User: The target is the ribosome association toxin RatA from Cardiobacteriaceae: MPQIHKTKKLPFSAVQMFDLVADVERYPEFLPWCAAAKLVKRDEQEIIGTLTAEKGGFKKSFTTRNRYHYPDWMDIALVNGPFKHLSGRWDFIEQPNGGCEVKYQMRFEVPFLLVPILGGLMDYMANTMVDAFAERAKKIYGTH

The starting design is a 66-residue minibinder: QEESEESEELEELREALSDLVTFFSINFEARKERAARRGQHLSEEEVSRAERALEKLYRLYLAALQ

Predicted complex (target, then binder):
Amino acid sequence: MPQIHKTKKLPFSAVQMFDLVADVERYPEFLPWCAAAKLVKRDEQEIIGTLTAEKGGFKKSFTTRNRYHYPDWMDIALVNGPFKHLSGRWDFIEQPNGGCEVKYQMRFEVPFLLVPILGGLMDYMANTMVDAFAERAKKIYGTH
Amino acid sequence: QEESEESEELEELREALSDLVTFFSINFEARKERAARRGQHLSEEEVSRAERALEKLYRLYLAALQ
Repeated sequence: MPQIHKTKKLPFSAVQMFDLVADVERYPEFLPWCAAAKLVKRDEQEIIGTLTAEKGGFKKSFTTRNRYHYPDWMDIALVNGPFKHLSGRWDFIEQPNGGCEVKYQMRFEVPFLLVPILGGLMDYMANTMVDAFAERAKKIYGTH
Repeated sequence: QEESEESEELEELREALSDLVTFFSINFEARKERAARRGQHLSEEEVSRAERALEKLYRLYLAALQ
């Protein structure tokens, strides 16, 4: 199964970054692909949300189940919807000099024939997610 | 029978291709719009690479329908 991951060091704590990623209801405010978000369930074990992706004449709704260990990591799985073979993972690693190393991994189970085509595209998508949350963190936590 | 196994493999391929085309298209268009709102643009290399890869995925999807 192909795995693509991206890493970025940010001047925010693991708690700060985790909280942004976990706040799925706010996604439409800053994720350009996200037109709507509905929180289905949130407890100490998981966050379940239904998201609507919409842009350029394309529209899909999907439901994620995000299991986590606060504030260190979150596993993202699709419960239903069109992207059933896509999964993701966030890791938030506190750094000795302050700040946090944010890692995003994307797994997309595809036929072997497609693997050579997907590397750059999946890397592109992973960069888009990390960049969006990094910019949101700057706006919310006041670092200029 | 072999028909059932081949039909399942083809449907899985079609589904994966359709999902990839849709997901990347949404993400790519959204990223272009975000850059434009900030007075920026994606590099020509990034745009060309994404468009070529999407075209390849779409061609494979059409071939898988046959």

How does it sit on the target?

Advisor: Mostly through its first helix. Binder L20, F23 and F24 meet a hydrophobic surface formed by target F83, L86, L118, L121 and M125, while binder I26 lies against target W33, A53, K55 and F58. Salt bridges flank this patch, and the second helix reaches target I117 and L121. All structures and binding outcomes here are computed, not measured.

User: Round 1 changes the binder's D to E at position 19 and F to Y at 23. D19 touches target P82 and F83; F23 touches target F83, L86 and M125. Does this give better affinity than the start?

Advisor: No, poorer predicted affinity, with no reliable pose. A hydroxyl may be unwelcome in that nonpolar patch, though either mutation could be responsible.

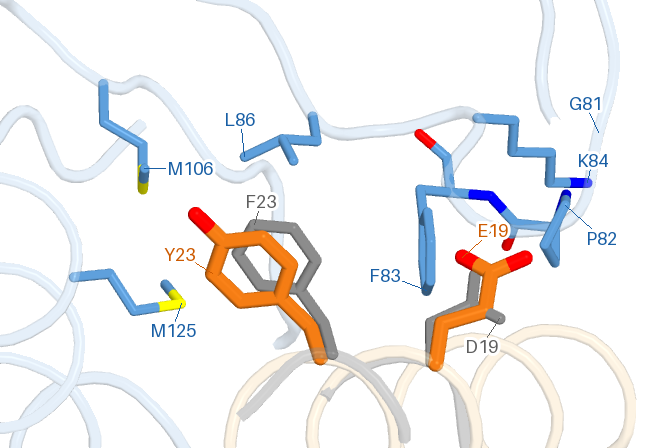
F to Y at 23 and D to E at 19, overlaid on the earlier pose, with old side chains gray, new ones orange and target residues, including P82, F83 and M125, blue. Dashes in these pictures mark polar contacts in a single prediction; only those that persist from model to model count as bonds in the text.

User: Round 2 tries F to H at position 23, in the same patch, and L to F at 57, which rests on target I117 and L121. How does affinity change?

Advisor: It probably falls, and the model cannot place the binder with certainty. Histidine may be too polar, or phenylalanine too bulky.

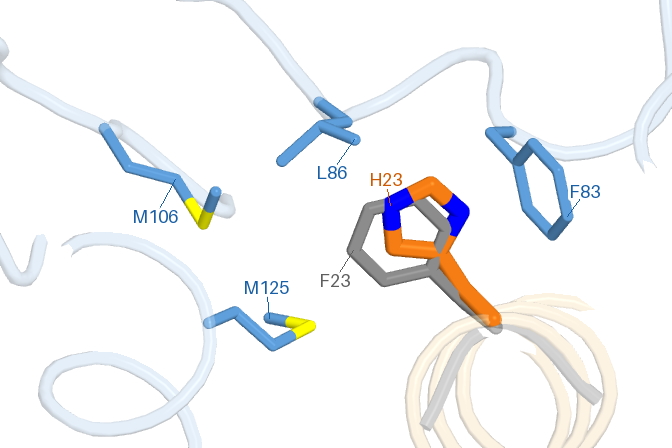
F to H at 23, overlaid on the earlier pose beside target F83, L86 and M125.

User: Round 3 makes I to A at position 26, which contacts target W33, A53, K55 and F58, and R to G at 38, which pairs with target E135. What's the likely effect?

Advisor: Likely a loss in binding, without a dependable structure. Giving up packing and a salt bridge together may be more than this starting interface can bear.

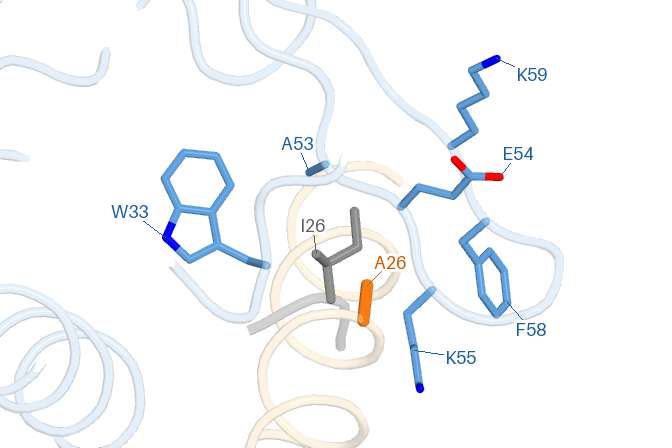
I to A at 26, with target W33, K55 and F58.

User: Round 4 combines F to Y at position 23, I to S at 26, R to I at 31 and A to G at 53. Binder R31 touches target Y124, and binder A53 touches target L121. Improvement or liability?

Advisor: A predicted liability. The pose is unresolved, so no single cause emerges, though positions 23 and 26 both become more polar.

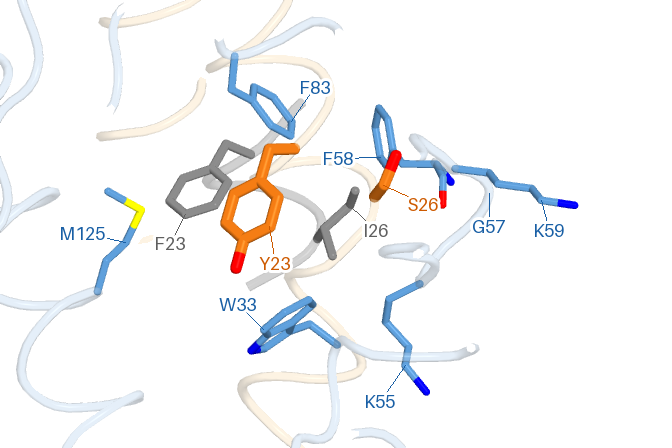
I to S at 26 and F to Y at 23, overlaid on the earlier pose near target W33, F58 and F83.

User: Round 5 changes E to N at position 15, the partner of target K84, and I to K at 26. Does it beat the running best?

Advisor: No, computed affinity is poorer and the placement uncertain. Losing the salt bridge could hurt, as could putting a positive charge beside target K55.

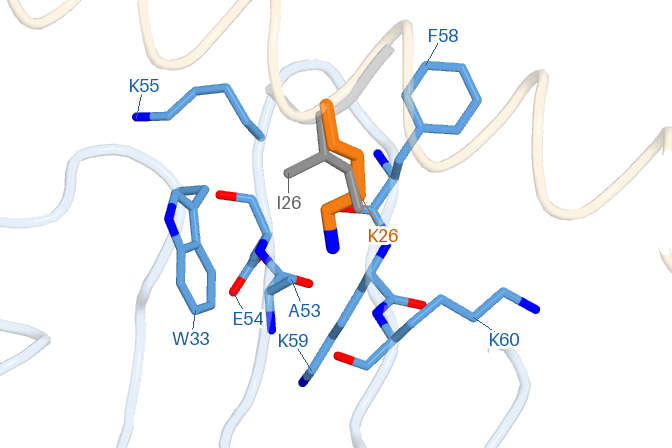
I to K at 26, overlaid on the earlier pose by target W33, K55 and F58.

User: Round 6 pairs L to A at position 17, which touches target L114, with I to S at 26. How does that change affinity?

Advisor: It probably lowers it. No trustworthy pose emerges, but both mutations remove hydrophobic surface, a plausible cost. The start remains the running best.

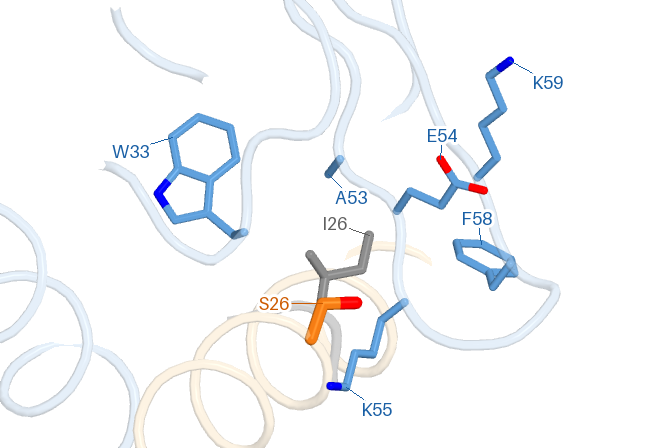
I to S at 26, with target W33, A53 and F58.

User: Round 7 makes N to F at position 27 and R to Q at 31. N27 touches target M125 and hydrogen-bonds to target T128; R31 leans on target Y124. What should I expect?

Advisor: A large predicted gain, making this the running best. F27 nestles among target W33, Y124, M125, T128 and M129, and Q31 meets target P32 and T128. The binder shifts: its D19 pairs with target K60, while its L13 packing and E15 salt bridge are lost. The ring plausibly fills a hydrophobic site that asparagine underuses, although the mutations aren't tested separately.

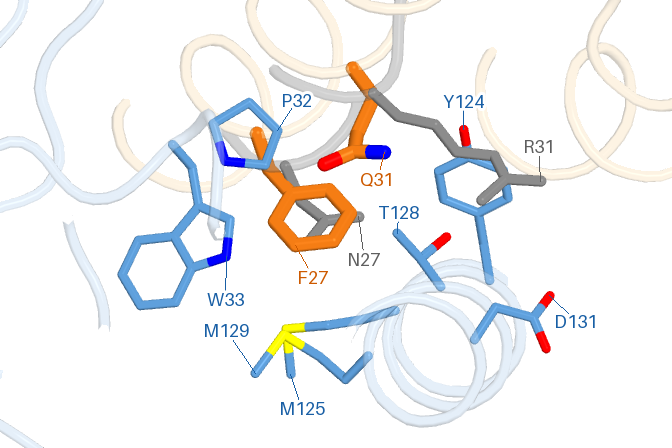
N to F at 27 and R to Q at 31, with target P32, W33, M125 and T128.

User: Round 8 is F to L at position 28, which sits against target Y124. Does it help or hurt?

Advisor: It improves predicted binding and is kept. Leucine still touches Y124, and binder E46 no longer sits close to the like-charged target D123. The smaller side chain may let the binder settle with less repulsion.

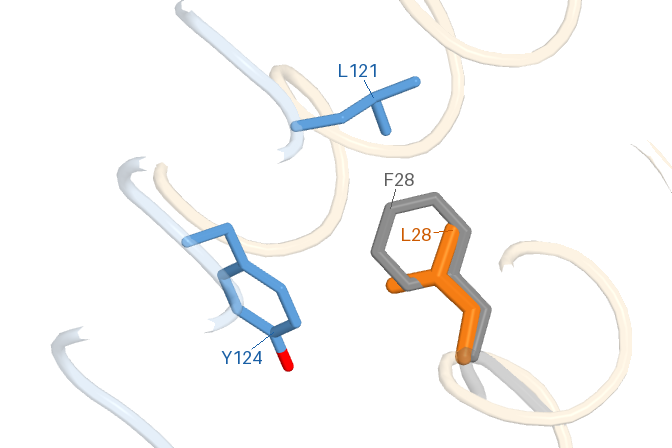
F to L at 28, with target L121 and Y124.

User: Round 9 tries E to R at position 29, which touches target K55, and L to A at 42, a loop residue without lasting target contact. Is affinity better than the running best's?

Advisor: No, about equal in the prediction, so neither is kept. R29 touches target K55 and G56, while binder F27 loses target M129. Tolerance of a charge reversal suggests that charge matters little at 29.

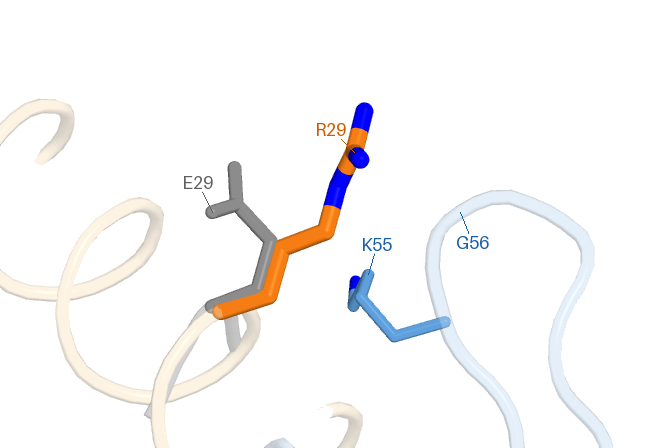
E to R at 29, with target K55 and G56.

User: Round 10 changes H to L at position 41, in the loop and without stable target contact, and A to L at 53, beside target L121. What happens to affinity?

Advisor: It probably rises, and both mutations carry forward. Binder L53 spans target I117, G120 and L121, while L41 still makes no lasting contact. Leucine may fill the space over the target's glycine, though its contribution isn't isolated.

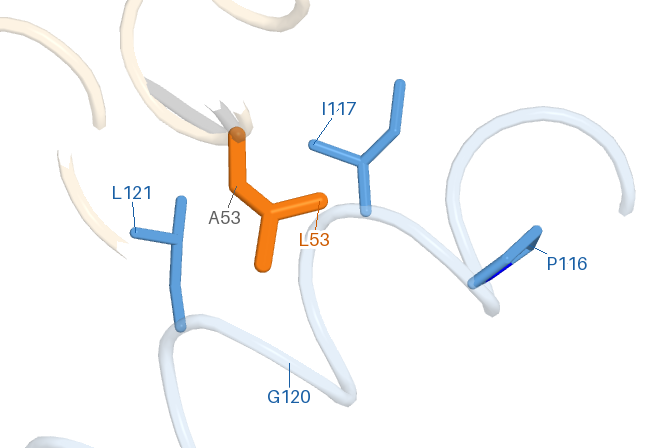
A to L at 53, with target I117, G120 and L121.

User: Round 11 makes A to Y at position 16, which grazes target P82, and L to V at 60, which touches target I117. What's the likely effect?

Advisor: Likely no real change, so the running best stands. Y16 meets target H85 and hydrogen-bonds to the backbone of target E109. V60 touches target L114, which binder L17 loses. Gains and losses may cancel.

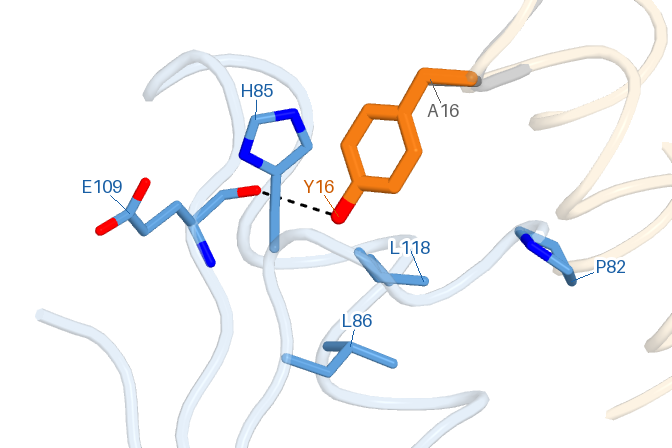
A to Y at 16, with target P82, H85 and E109.

User: Round 12 takes the loop mutation L to A at position 42 alone. Is it an improvement or a liability?

Advisor: Neither; it is computed as neutral and isn't kept. Neither side chain holds a contact with the target, which probably explains it.

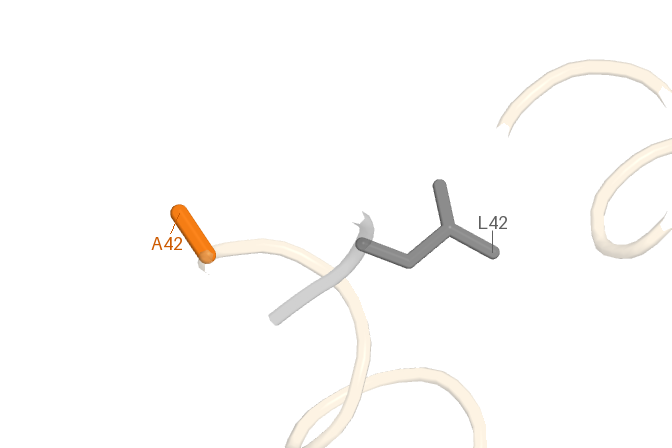
L to A at 42, with the old binder overlaid on the new pose and no target residue near enough to draw.

User: Round 13 combines F to Q at position 23 with I to A at 26. F23 now touches target W33, A53, F62 and M125; I26 touches target W33 and the strands around K55 and F58. Does affinity improve?

Advisor: No, predicted affinity is far poorer, with no reliable pose. Replacing an aromatic ring with a polar amide in that hydrophobic site is a plausible cause, though the alanine may contribute.

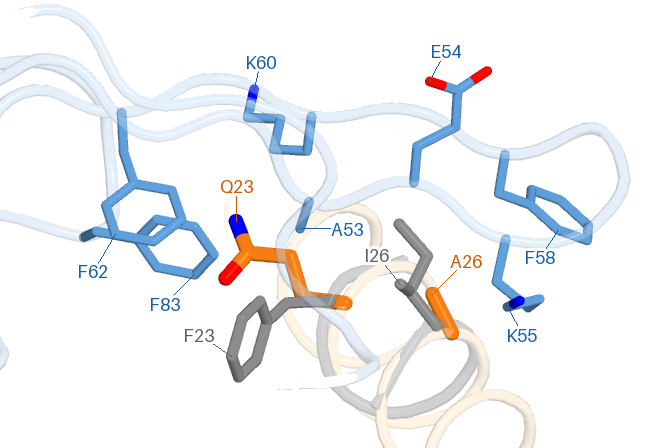
I to A at 26 and F to Q at 23, overlaid on the earlier pose near target A53, F58 and F62.

User: Round 14 changes R to K at position 38, paired with target E135, and L to D at 53, lying over target I117, G120 and L121. How does affinity respond?

Advisor: It probably drops. K38 loses the salt bridge, D53 retains only target L121, and binder R34 loses a hydrogen bond to the backbone of target F30. A carboxylate likely suits the nonpolar surface poorly, but either mutation could matter.

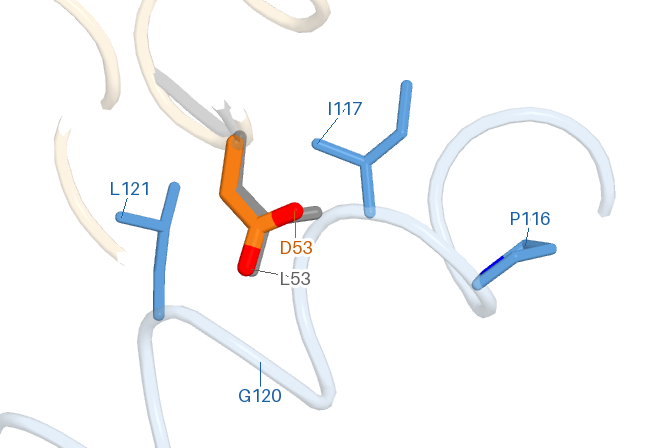
L to D at 53, with target I117, G120 and L121.

User: Round 15 makes L to Y at position 13, Q to I at 31, R to G at 38 and K to R at 56. L13 skims target P111 and L114; the others contact target T128, E135 and I117, respectively. What's the likely result?

Advisor: Likely a gain in binding, and this becomes the running best. Y13 rests on target P111, I31 and R56 keep their partners, and G38 gives up the salt bridge. Binder L41 now reaches target P32 and T128, although binder F27 and L28 leave target Y124. Glycine may let the loop fold closer, but no mutation can be credited alone.

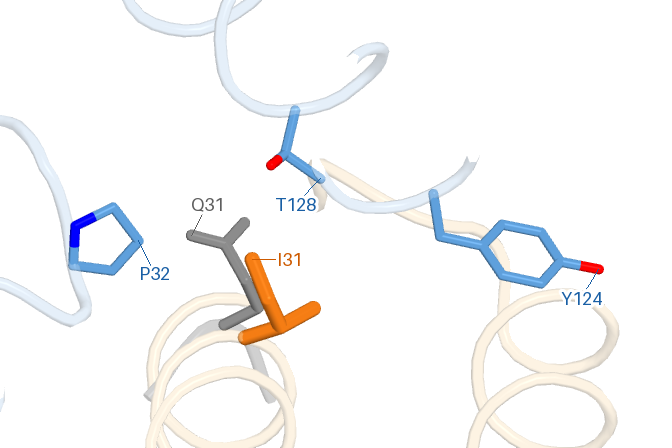
Q to I at 31, with target P32, Y124 and T128.

User: Round 16 tries F to R at position 23, I to A at 26, K to Q at 32 and L to P at 62. F23 and I26 both touch target A53 and its surroundings; the others lack stable contacts. Benefit or liability?

Advisor: A severe predicted liability, leaving the pose undetermined. Arginine could bury a charge in the hydrophobic site, and proline could disrupt the second helix.

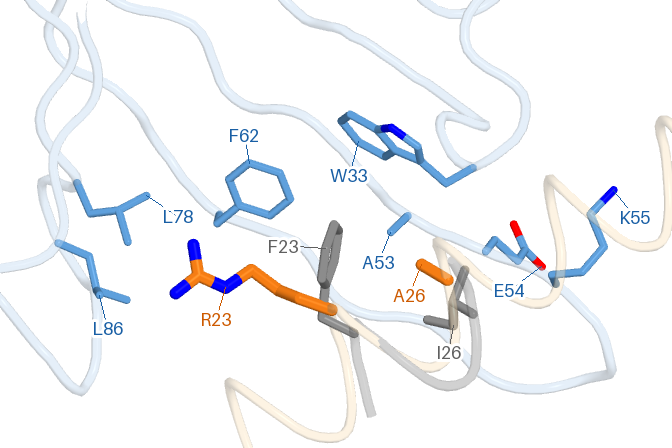
I to A at 26 and F to R at 23, overlaid on the earlier pose near target W33, A53 and F62.

User: Round 17 makes A to Y at position 16, now against target P82 and F83, and G to R at 39, a loop residue with no regular partner. Does it outdo the running best?

Advisor: No, expected affinity is about equal, so neither is kept. Y16 touches target P82 and L114, and R39 forms a salt bridge with target E135. That pairing may barely repay the cost of displacing water and ordering the loop.

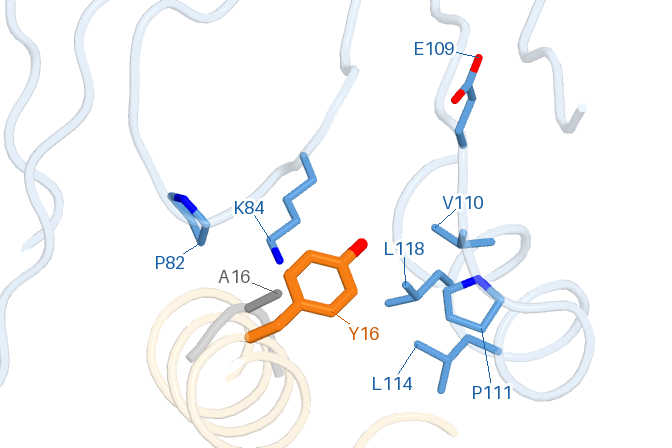
A to Y at 16, with target P82, P111 and L114.

User: Round 18 pairs I to A at position 26, touching target A53, E54, K55, F58 and K59, with R to Q at 56, touching target I117. How does affinity change?

Advisor: It probably stays the same, and the running best stands. A26 retains target A53, E54 and F58, and Q56 retains target I117. Binder S25 and E29 pick up target F58, and binder T22 reaches target K59, so neighbours may compensate for the smaller side chain.

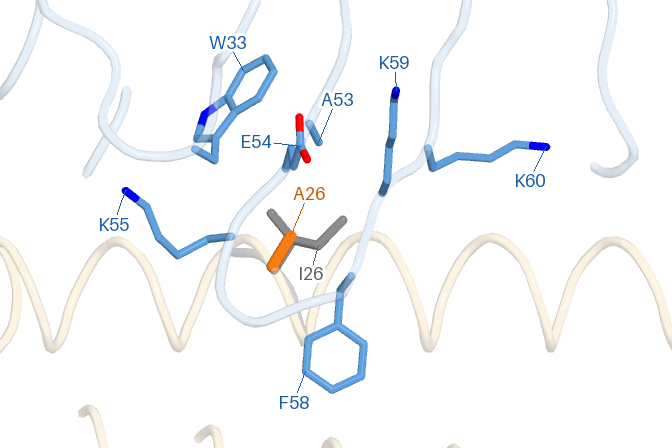
I to A at 26, with target A53, E54 and F58.

User: Which design is best overall?

Advisor: The one from round 15, predicted to bind far better than the start: QEESEESEELEEYREALSDLVTFFSIFLEAIKERAARGGQLLSEEEVSRAERLLERLYRLYLAALQ

It carries Y13, F27, L28, I31, G38, L41, L53 and R56.

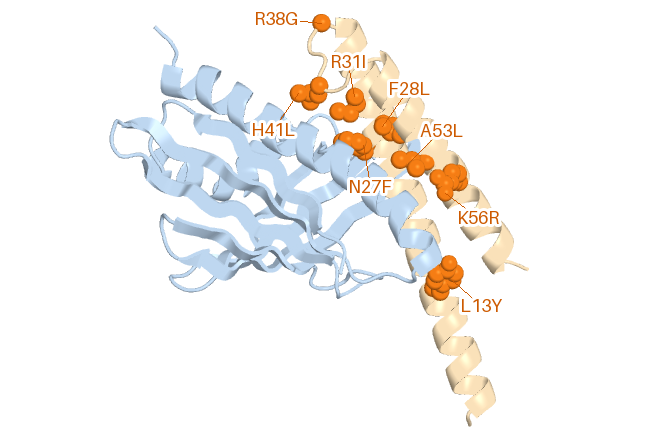
The final complex, with the target pale blue, the binder pale orange and side chains that differ from the start as orange spheres.

User: What does this target want from a binder?

Advisor: The predictions favor a hydrophobic helical face, with phenylalanines at binder positions 23 and 27 against target W33 and M125, supported by binder L20 and F24. They prefer leucine to phenylalanine at 28. Leucine also appears to suit position 53, over target I117, G120 and L121, although it arrives with another mutation.

Position 26 seems to depend on context. Alanine there with glycine at 38 weakens predicted binding in the starting design, yet a later design containing both matches the best. Around the edge, binder D19, E33 and R34 pair with target K60, K55 and E135, but an added salt bridge from the loop brings no clear computed benefit.

The predictions argue against more polar or charged residues at 23 and aspartate at 53. Every such variant fares worse, though each also carries other mutations.